The starting design is a nanobody that rests on a largely helical face of HxsD, a His-Xaa-Ser system protein from Vibrio, chiefly through its CDR2 and CDR3 loops. All structures and binding effects here are computed estimates that only experiment could confirm.

The target sequence, possibly a single domain: MDVNTSPLSFDAKIYSKDALLKASYDLAKYAVFSISMKGSDLLVSIELSSPSTNYHQLCNEFRTVVNDHELRLTIDQQTRAIKETIISAALSEAGVE

The starting binder: QVQLVESGGGLVQAGGSLRLSCTASGRTSSLKGMAWFRQAPGKERDRVSAIYLRTGLPWYHDSVKGRFTISRDNAKNTVYLQMNSLKPEDTAVYYCAAAARYLMRYESDFDYWGQGTQVTVSS

Modelled complex:
């Protein structure tokens, strides 16, 4: 347990809990990740599974994975909204509701 | 697609060293990590070590920690496995694998595989 390591902070207006959870899952063999909220920040506390793991390297990888999941979530939301708009337009043309 | 080519296997006496190389070619920009697996006769293929290509963050199976070192040279699209203090139980076919995702836990998480290189450690 690395009790002297400060948690990572993510602005909750920019980052989602879902992306943090997905990144935590992807990197679970390196550490236990604990997510909490403080004000407008999402905090991630990292408890290394092995003392041989470089904490800063893991933090850099965690931020990389979080950003990738956020990008995927943003693309999914935009794609769903476009699909819903197209479906709604098609249903209106067919006289459904 | 990505092609992986392993090299550096061979016969070595217990206590010796070998260095494996795996070079990736093709559409390598999508790769997030690479790993070494090994399969001894009659056993399942097990992950030995892994590395994330951007950060160099390594992972090692407990049975090889302190003896094996994984590294990468992104300019050559190559990862290395330096194997020191080799034991007869390290005898296996070693496979290079690459993933286009960050989850690198199981065999099924790896999208590309090499043909394997034999490592034999004699007593």

Numbering is sequential along each chain, with no antibody scheme. The binder's CDR2 gathers around target Tyr30 and Glu61, while CDR3 reaches target Tyr25, Asp26 and Asp68. Each step changes the running best, initially this design, and is carried forward only if it ranks higher.

The first step changes binder tyrosine 52 to asparagine and leucine 57 to tyrosine. Both original residues lie against target Tyr30 and Glu61. The variant ranks far lower and cannot be placed reliably on the target, so its contacts are unknown. Shrinking one side chain while enlarging its neighbour may spoil their shared fit.

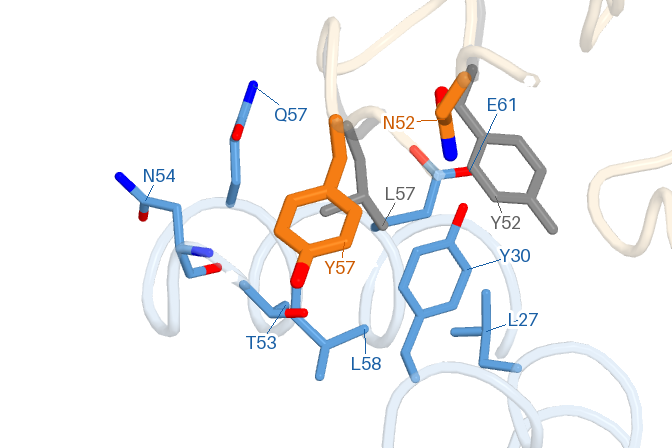
Tyrosine 52 to asparagine and leucine 57 to tyrosine, overlaid on the earlier pose, with old side chains gray, new ones orange and target residues, including Tyr30 and Glu61, blue. Dashes in these pictures mark polar contacts in a single prediction; the discussion ignores those that don't recur across predictions.

Next come proline 58 to threonine and leucine 103 to glycine. The proline grazes target Tyr30 and Gln57, and the leucine rests on target Tyr25 and Asp26. The modelled interface deteriorates sharply, leaving no dependable pose. Glycine removes a nonpolar side chain, and both changes could loosen the backbone.

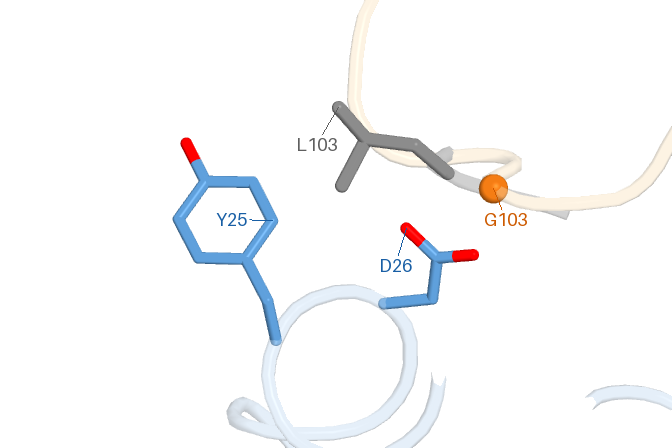
Leucine 103 to glycine beside target Tyr25 and Asp26.

Tyrosine 102 to aspartate is paired with leucine 103 to valine. Both old residues touch target Asp26, and the tyrosine also meets Thr64, Val65 and Asp68. The pair is predicted to destabilize the complex greatly. No clear pose emerges, but aspartate would plausibly be repelled by the target's nearby carboxylates.

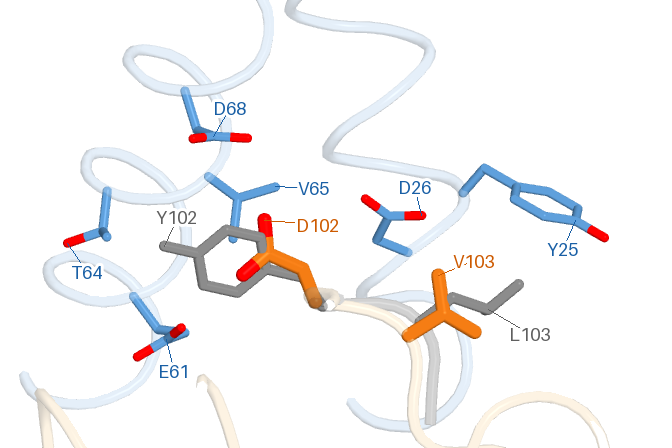
Tyrosine 102 to aspartate and leucine 103 to valine, overlaid near target Tyr25, Asp26 and Asp68.

Arginine 54 to leucine replaces a hydrogen-bond partner of target Thr64, while leucine 103 to tyrosine alters the side chain against target Tyr25 and Asp26. This design ranks much lower, its placement uncertain. The missing polar group or the bulkier ring could be responsible.

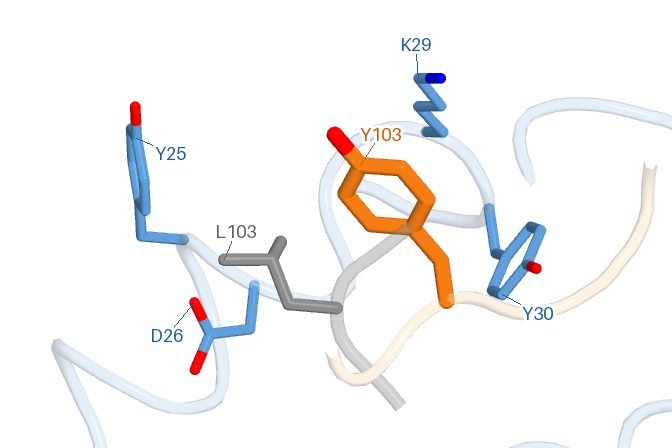
Leucine 103 to tyrosine near target Tyr25, Asp26 and Lys29.

Another step takes threonine 55 to glycine and tyrosine 102 to arginine. The threonine hydrogen-bonds to target Gln57 and Glu61, and the tyrosine lies over target Val65 and Asp68. The modelled interface deteriorates severely, with no convincing arrangement. Arginine might complement the local acids, but probably copies a ring's packing poorly, and glycine has no hydroxyl to offer.

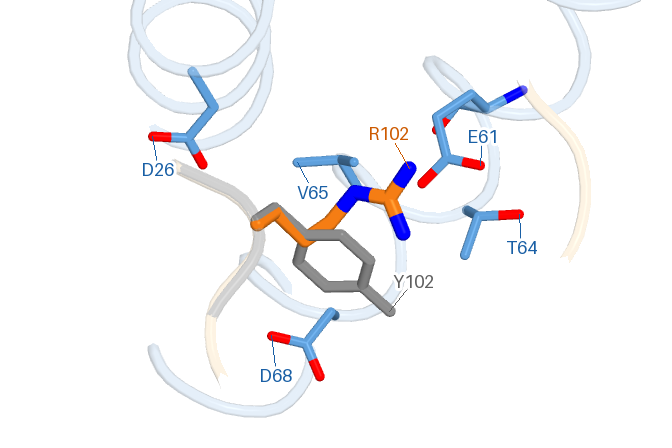
Tyrosine 102 to arginine, overlaid near target Asp26, Val65 and Asp68.

Tyrosine 52 to phenylalanine and threonine 55 to asparagine both alter residues that touch target Glu61. The result ranks far below the running best, and its contacts are unresolved. Each change removes a hydroxyl, which suggests that the exact placement of polar groups matters at one or both sites.

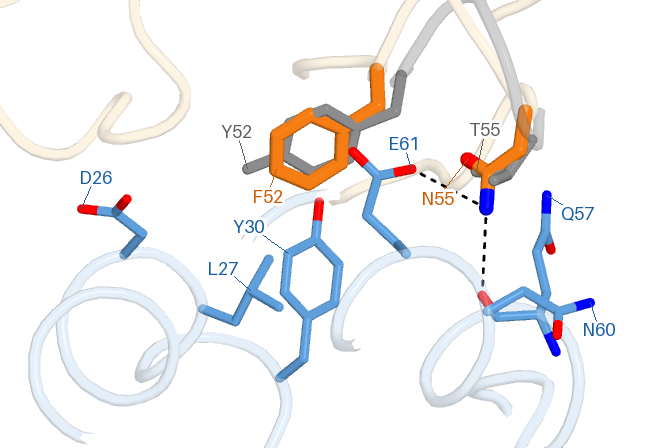
Threonine 55 to asparagine and tyrosine 52 to phenylalanine near target Tyr30, Asn60 and Glu61.

Tyrosine 52 to tryptophan comes with leucine 57 to tyrosine. Besides sharing target Tyr30, the old residues touch target Leu27 and Leu58 respectively. These changes are predicted to destabilize the complex strongly, and the pose is unclear. Larger rings side by side may overcrowd this patch.

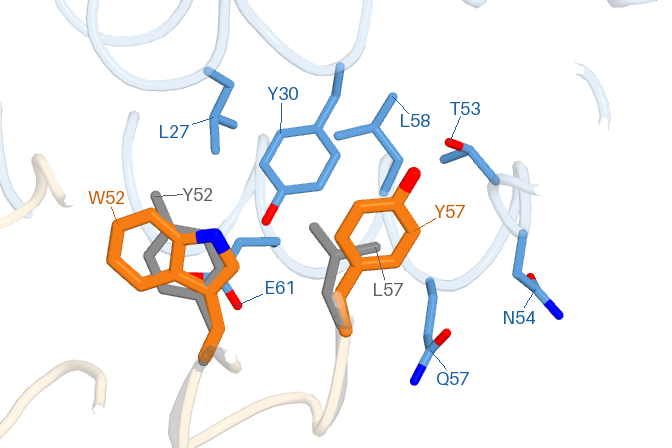
Leucine 57 to tyrosine and tyrosine 52 to tryptophan, overlaid near target Leu27, Tyr30 and Leu58.

The following step changes threonine 55 to tyrosine and leucine 103 to tyrosine. The threonine sits against target Asn60 and Glu61, the leucine against target Tyr25 and Asp26. The variant ranks much lower and has no trustworthy placement. One or both sites may lack room for a ring.

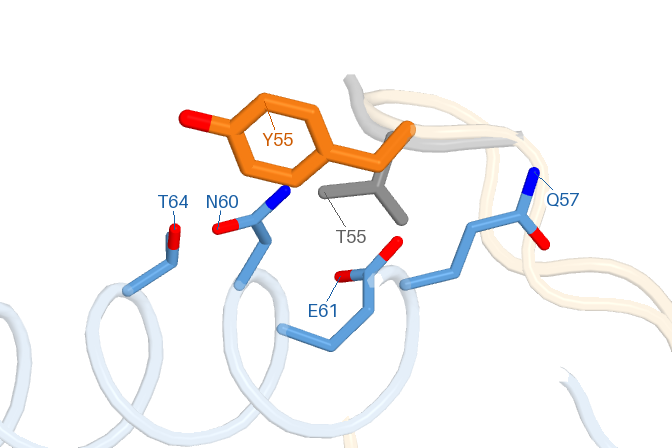
Threonine 55 to tyrosine near target Gln57, Asn60 and Glu61.

Tyrosine 102 to arginine and leucine 103 to histidine replace the CDR3 side chains around target Asp26. The modelled interface deteriorates greatly, and new contacts cannot be assigned. Both replacements are more polar, so they may cost more to withdraw from water while packing less well.

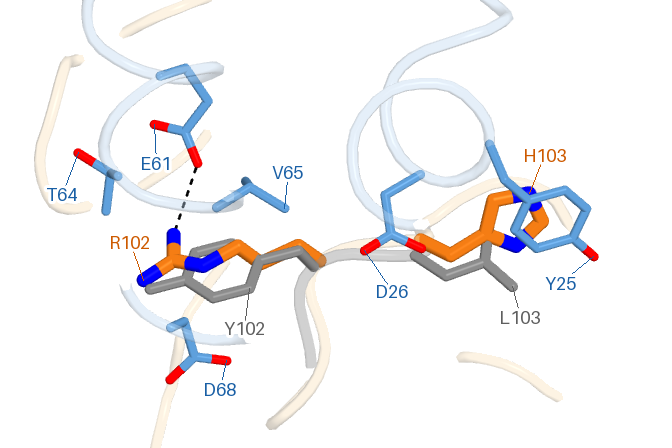
Tyrosine 102 to arginine and leucine 103 to histidine near target Tyr25, Asp26 and Asp68.

In CDR2, glycine 56 to serine accompanies proline 58 to methionine. The glycine's backbone hydrogen-bonds to target Gln57, which the proline only brushes. The design ranks far lower, without a settled pose. Glycine and proline have unusual backbone preferences, so an altered loop shape is a plausible cause.

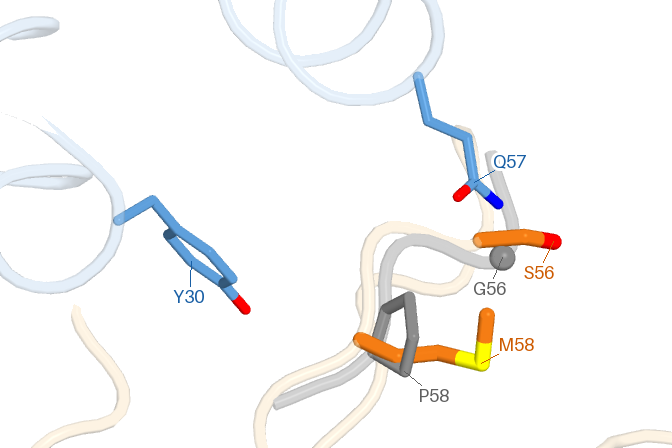
Proline 58 to methionine and glycine 56 to serine, overlaid near target Tyr30 and Gln57.

Arginine 54 to asparagine and tyrosine 102 to lysine each replace a residue resting on target Thr64. Together they are predicted to destabilize the complex severely, leaving its geometry in doubt. Asparagine may be too short to reach the threonine, and lysine lacks the tyrosine's flat surface.

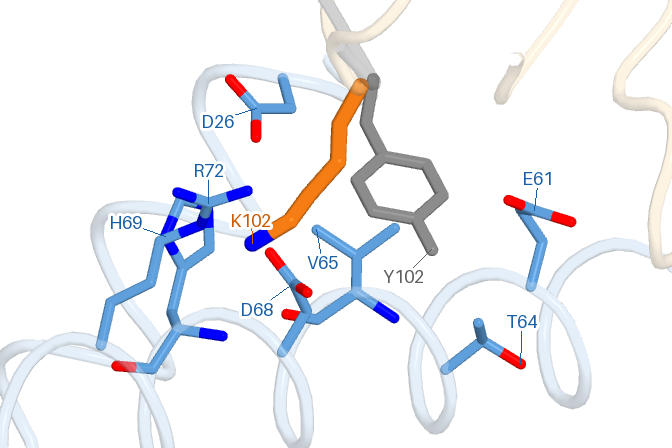
Tyrosine 102 to lysine, overlaid near target Asp26, Thr64 and Asp68.

Glycine 56 to tyrosine is tried with tryptophan 59 to valine. The glycine hydrogen-bonds to target Gln57, and the tryptophan covers target Lys29 and Tyr30. A steep deterioration of the modelled interface follows, with no reliable pose. Valine presumably covers much less of that surface, and tyrosine may strain the loop.

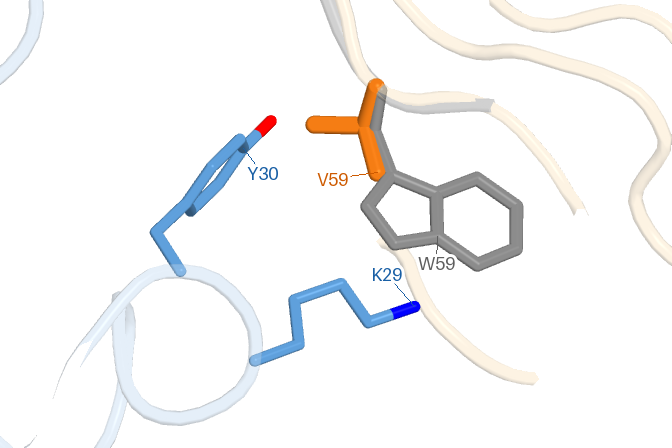
Tryptophan 59 to valine, overlaid near target Lys29 and Tyr30.

Threonine 55 to serine and leucine 57 to asparagine alter residues that both meet target Gln57 and Glu61. The variant ranks far lower, and its contacts remain uncertain. Serine keeps a hydroxyl, so the loss of leucine's nonpolar bulk is a natural suspect, although the effects cannot be separated.

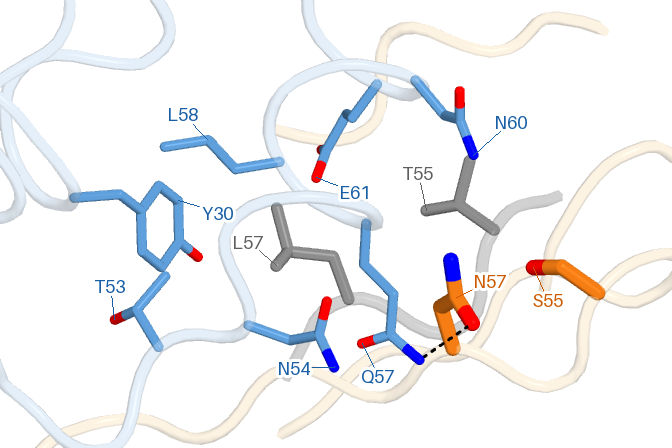
Leucine 57 to asparagine and threonine 55 to serine near target Tyr30, Leu58 and Glu61.

Then come tyrosine 52 to arginine and glycine 56 to glutamine. The ring contacts target Leu27, Tyr30 and Glu61, and the glycine target Gln57. The modelled interface deteriorates sharply and becomes ill defined. Burying a charge or adding a side chain at the glycine could each disturb the fit.

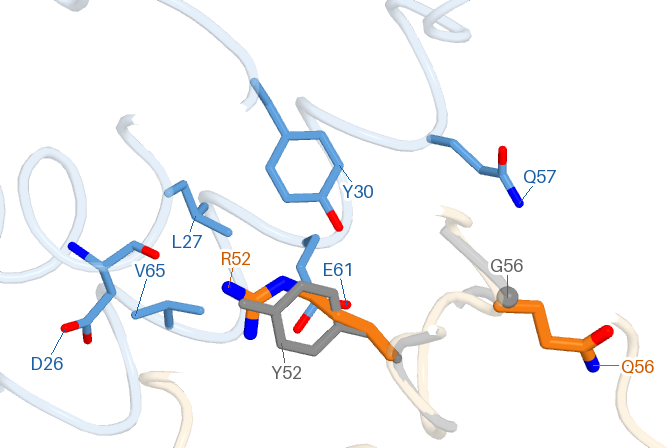
Tyrosine 52 to arginine and glycine 56 to glutamine, overlaid near target Leu27, Tyr30 and Gln57.

Threonine 55 to lysine replaces a hydrogen-bond partner of target Glu61, and methionine 104 to aspartate a residue that skims target Lys29. The pair is predicted to destabilize the complex greatly, with no credible pose. Both new charges look complementary, but any attraction may fail to repay the loss of threonine's close fit.

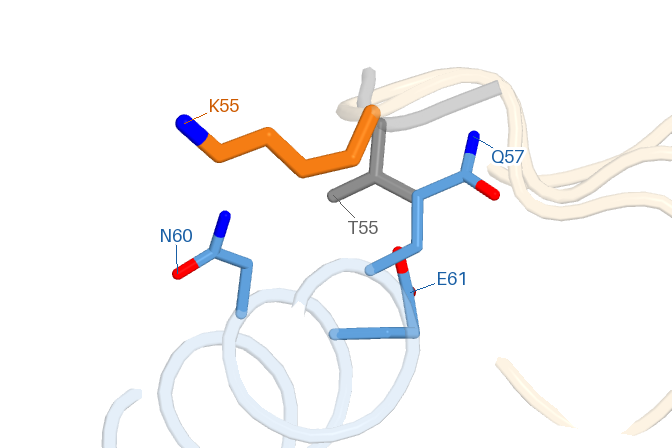
Threonine 55 to lysine, overlaid near target Gln57, Asn60 and Glu61.

Tyrosine 52 to histidine is combined with arginine 105 to tyrosine. The old tyrosine leans on target Leu27, Tyr30 and Glu61, while the arginine hydrogen-bonds to the backbone of target Tyr25. This design ranks much lower and cannot be positioned with confidence. A smaller ring at 52 or the loss of arginine's reach might explain it.

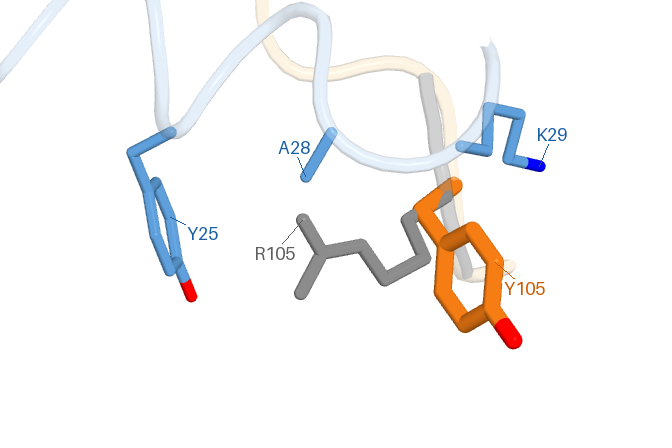
Arginine 105 to tyrosine, overlaid near target Tyr25, Ala28 and Lys29.

The next step changes methionine 104 to leucine and tyrosine 106 to serine. The methionine lightly touches target Lys29, and the tyrosine has no lasting contact. The variant ranks higher and becomes the running best. The backbone of binder Leu104 now hydrogen-bonds to target Lys29, Ser106 finds no steady partner, and binder Arg105 loses its bond to the target's Tyr25 backbone. Since the new contact uses the backbone, either change may act by adjusting how the loop sits.

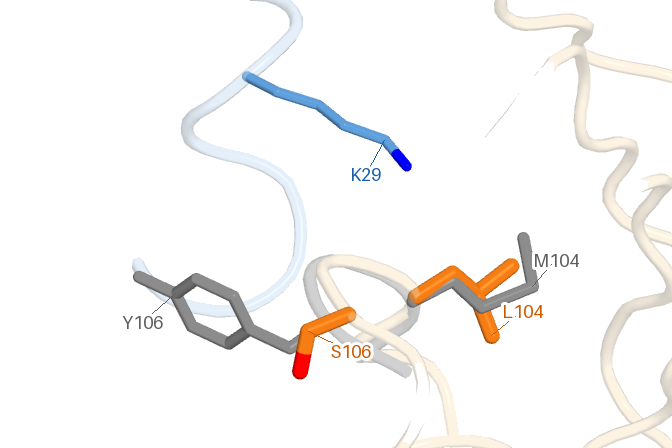
Methionine 104 to leucine and tyrosine 106 to serine, with target Lys29.

On that design, alanine 100 to leucine and arginine 101 to glutamate replace residues with no persistent target contact. The modelled interface improves, and both changes are kept. Binder Glu101 forms a salt bridge with target Arg72, which Leu100 just grazes. New hydrogen bonds link binder Tyr52 to target Lys29, the binder's Pro58 backbone to target Tyr30, and binder Tyr102 to target Asp68. Meanwhile Tyr102 leaves target Thr64, and Leu104 loses its bond to Lys29. Reversing a charge near Arg72 is a likely contributor, though it is not tested alone.

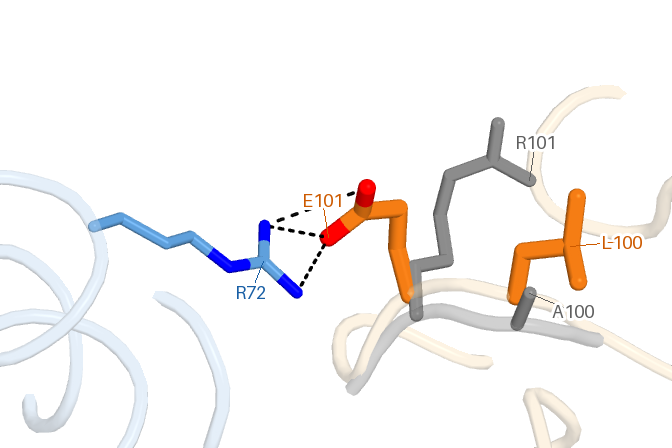
Arginine 101 to glutamate and alanine 100 to leucine, with target Arg72.

The best design overall carries Leu100, Glu101, Leu104 and Ser106. It ranks far higher than the start, and its interface is predicted with confidence.

Its sequence: QVQLVESGGGLVQAGGSLRLSCTASGRTSSLKGMAWFRQAPGKERDRVSAIYLRTGLPWYHDSVKGRFTISRDNAKNTVYLQMNSLKPEDTAVYYCAAALEYLLRSESDFDYWGQGTQVTVSS

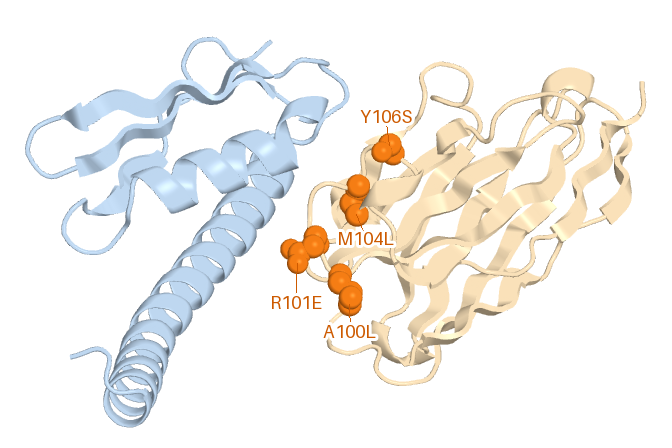
The whole final complex, with the target pale blue, the binder pale orange and side chains that differ from the start as orange spheres.

The predictions favor a binder that keeps an aromatic and aliphatic core. Binder Tyr52, Leu57 and Trp59 surround target Tyr30, binder Tyr102 spans target Asp26, Val65 and Asp68, and binder Leu103 covers target Tyr25 and Asp26. They also favor the original CDR2 turn, with Arg54 against target Thr64, the compact Thr55 hydrogen-bonded to target Glu61, and Gly56 and Pro58 offering backbone bonds to target Gln57 and Tyr30.

The changes to avoid appear to be those that resize these side chains, make the core more polar or trade close packing for a nominally complementary charge. Because all changes come in pairs, no single position is shown to be indispensable. The predicted gains lie instead in the CDR3 positions flanking the core, with leucines at 100 and 104, a small polar residue at 106, and an acidic side chain at 101 facing target Arg72.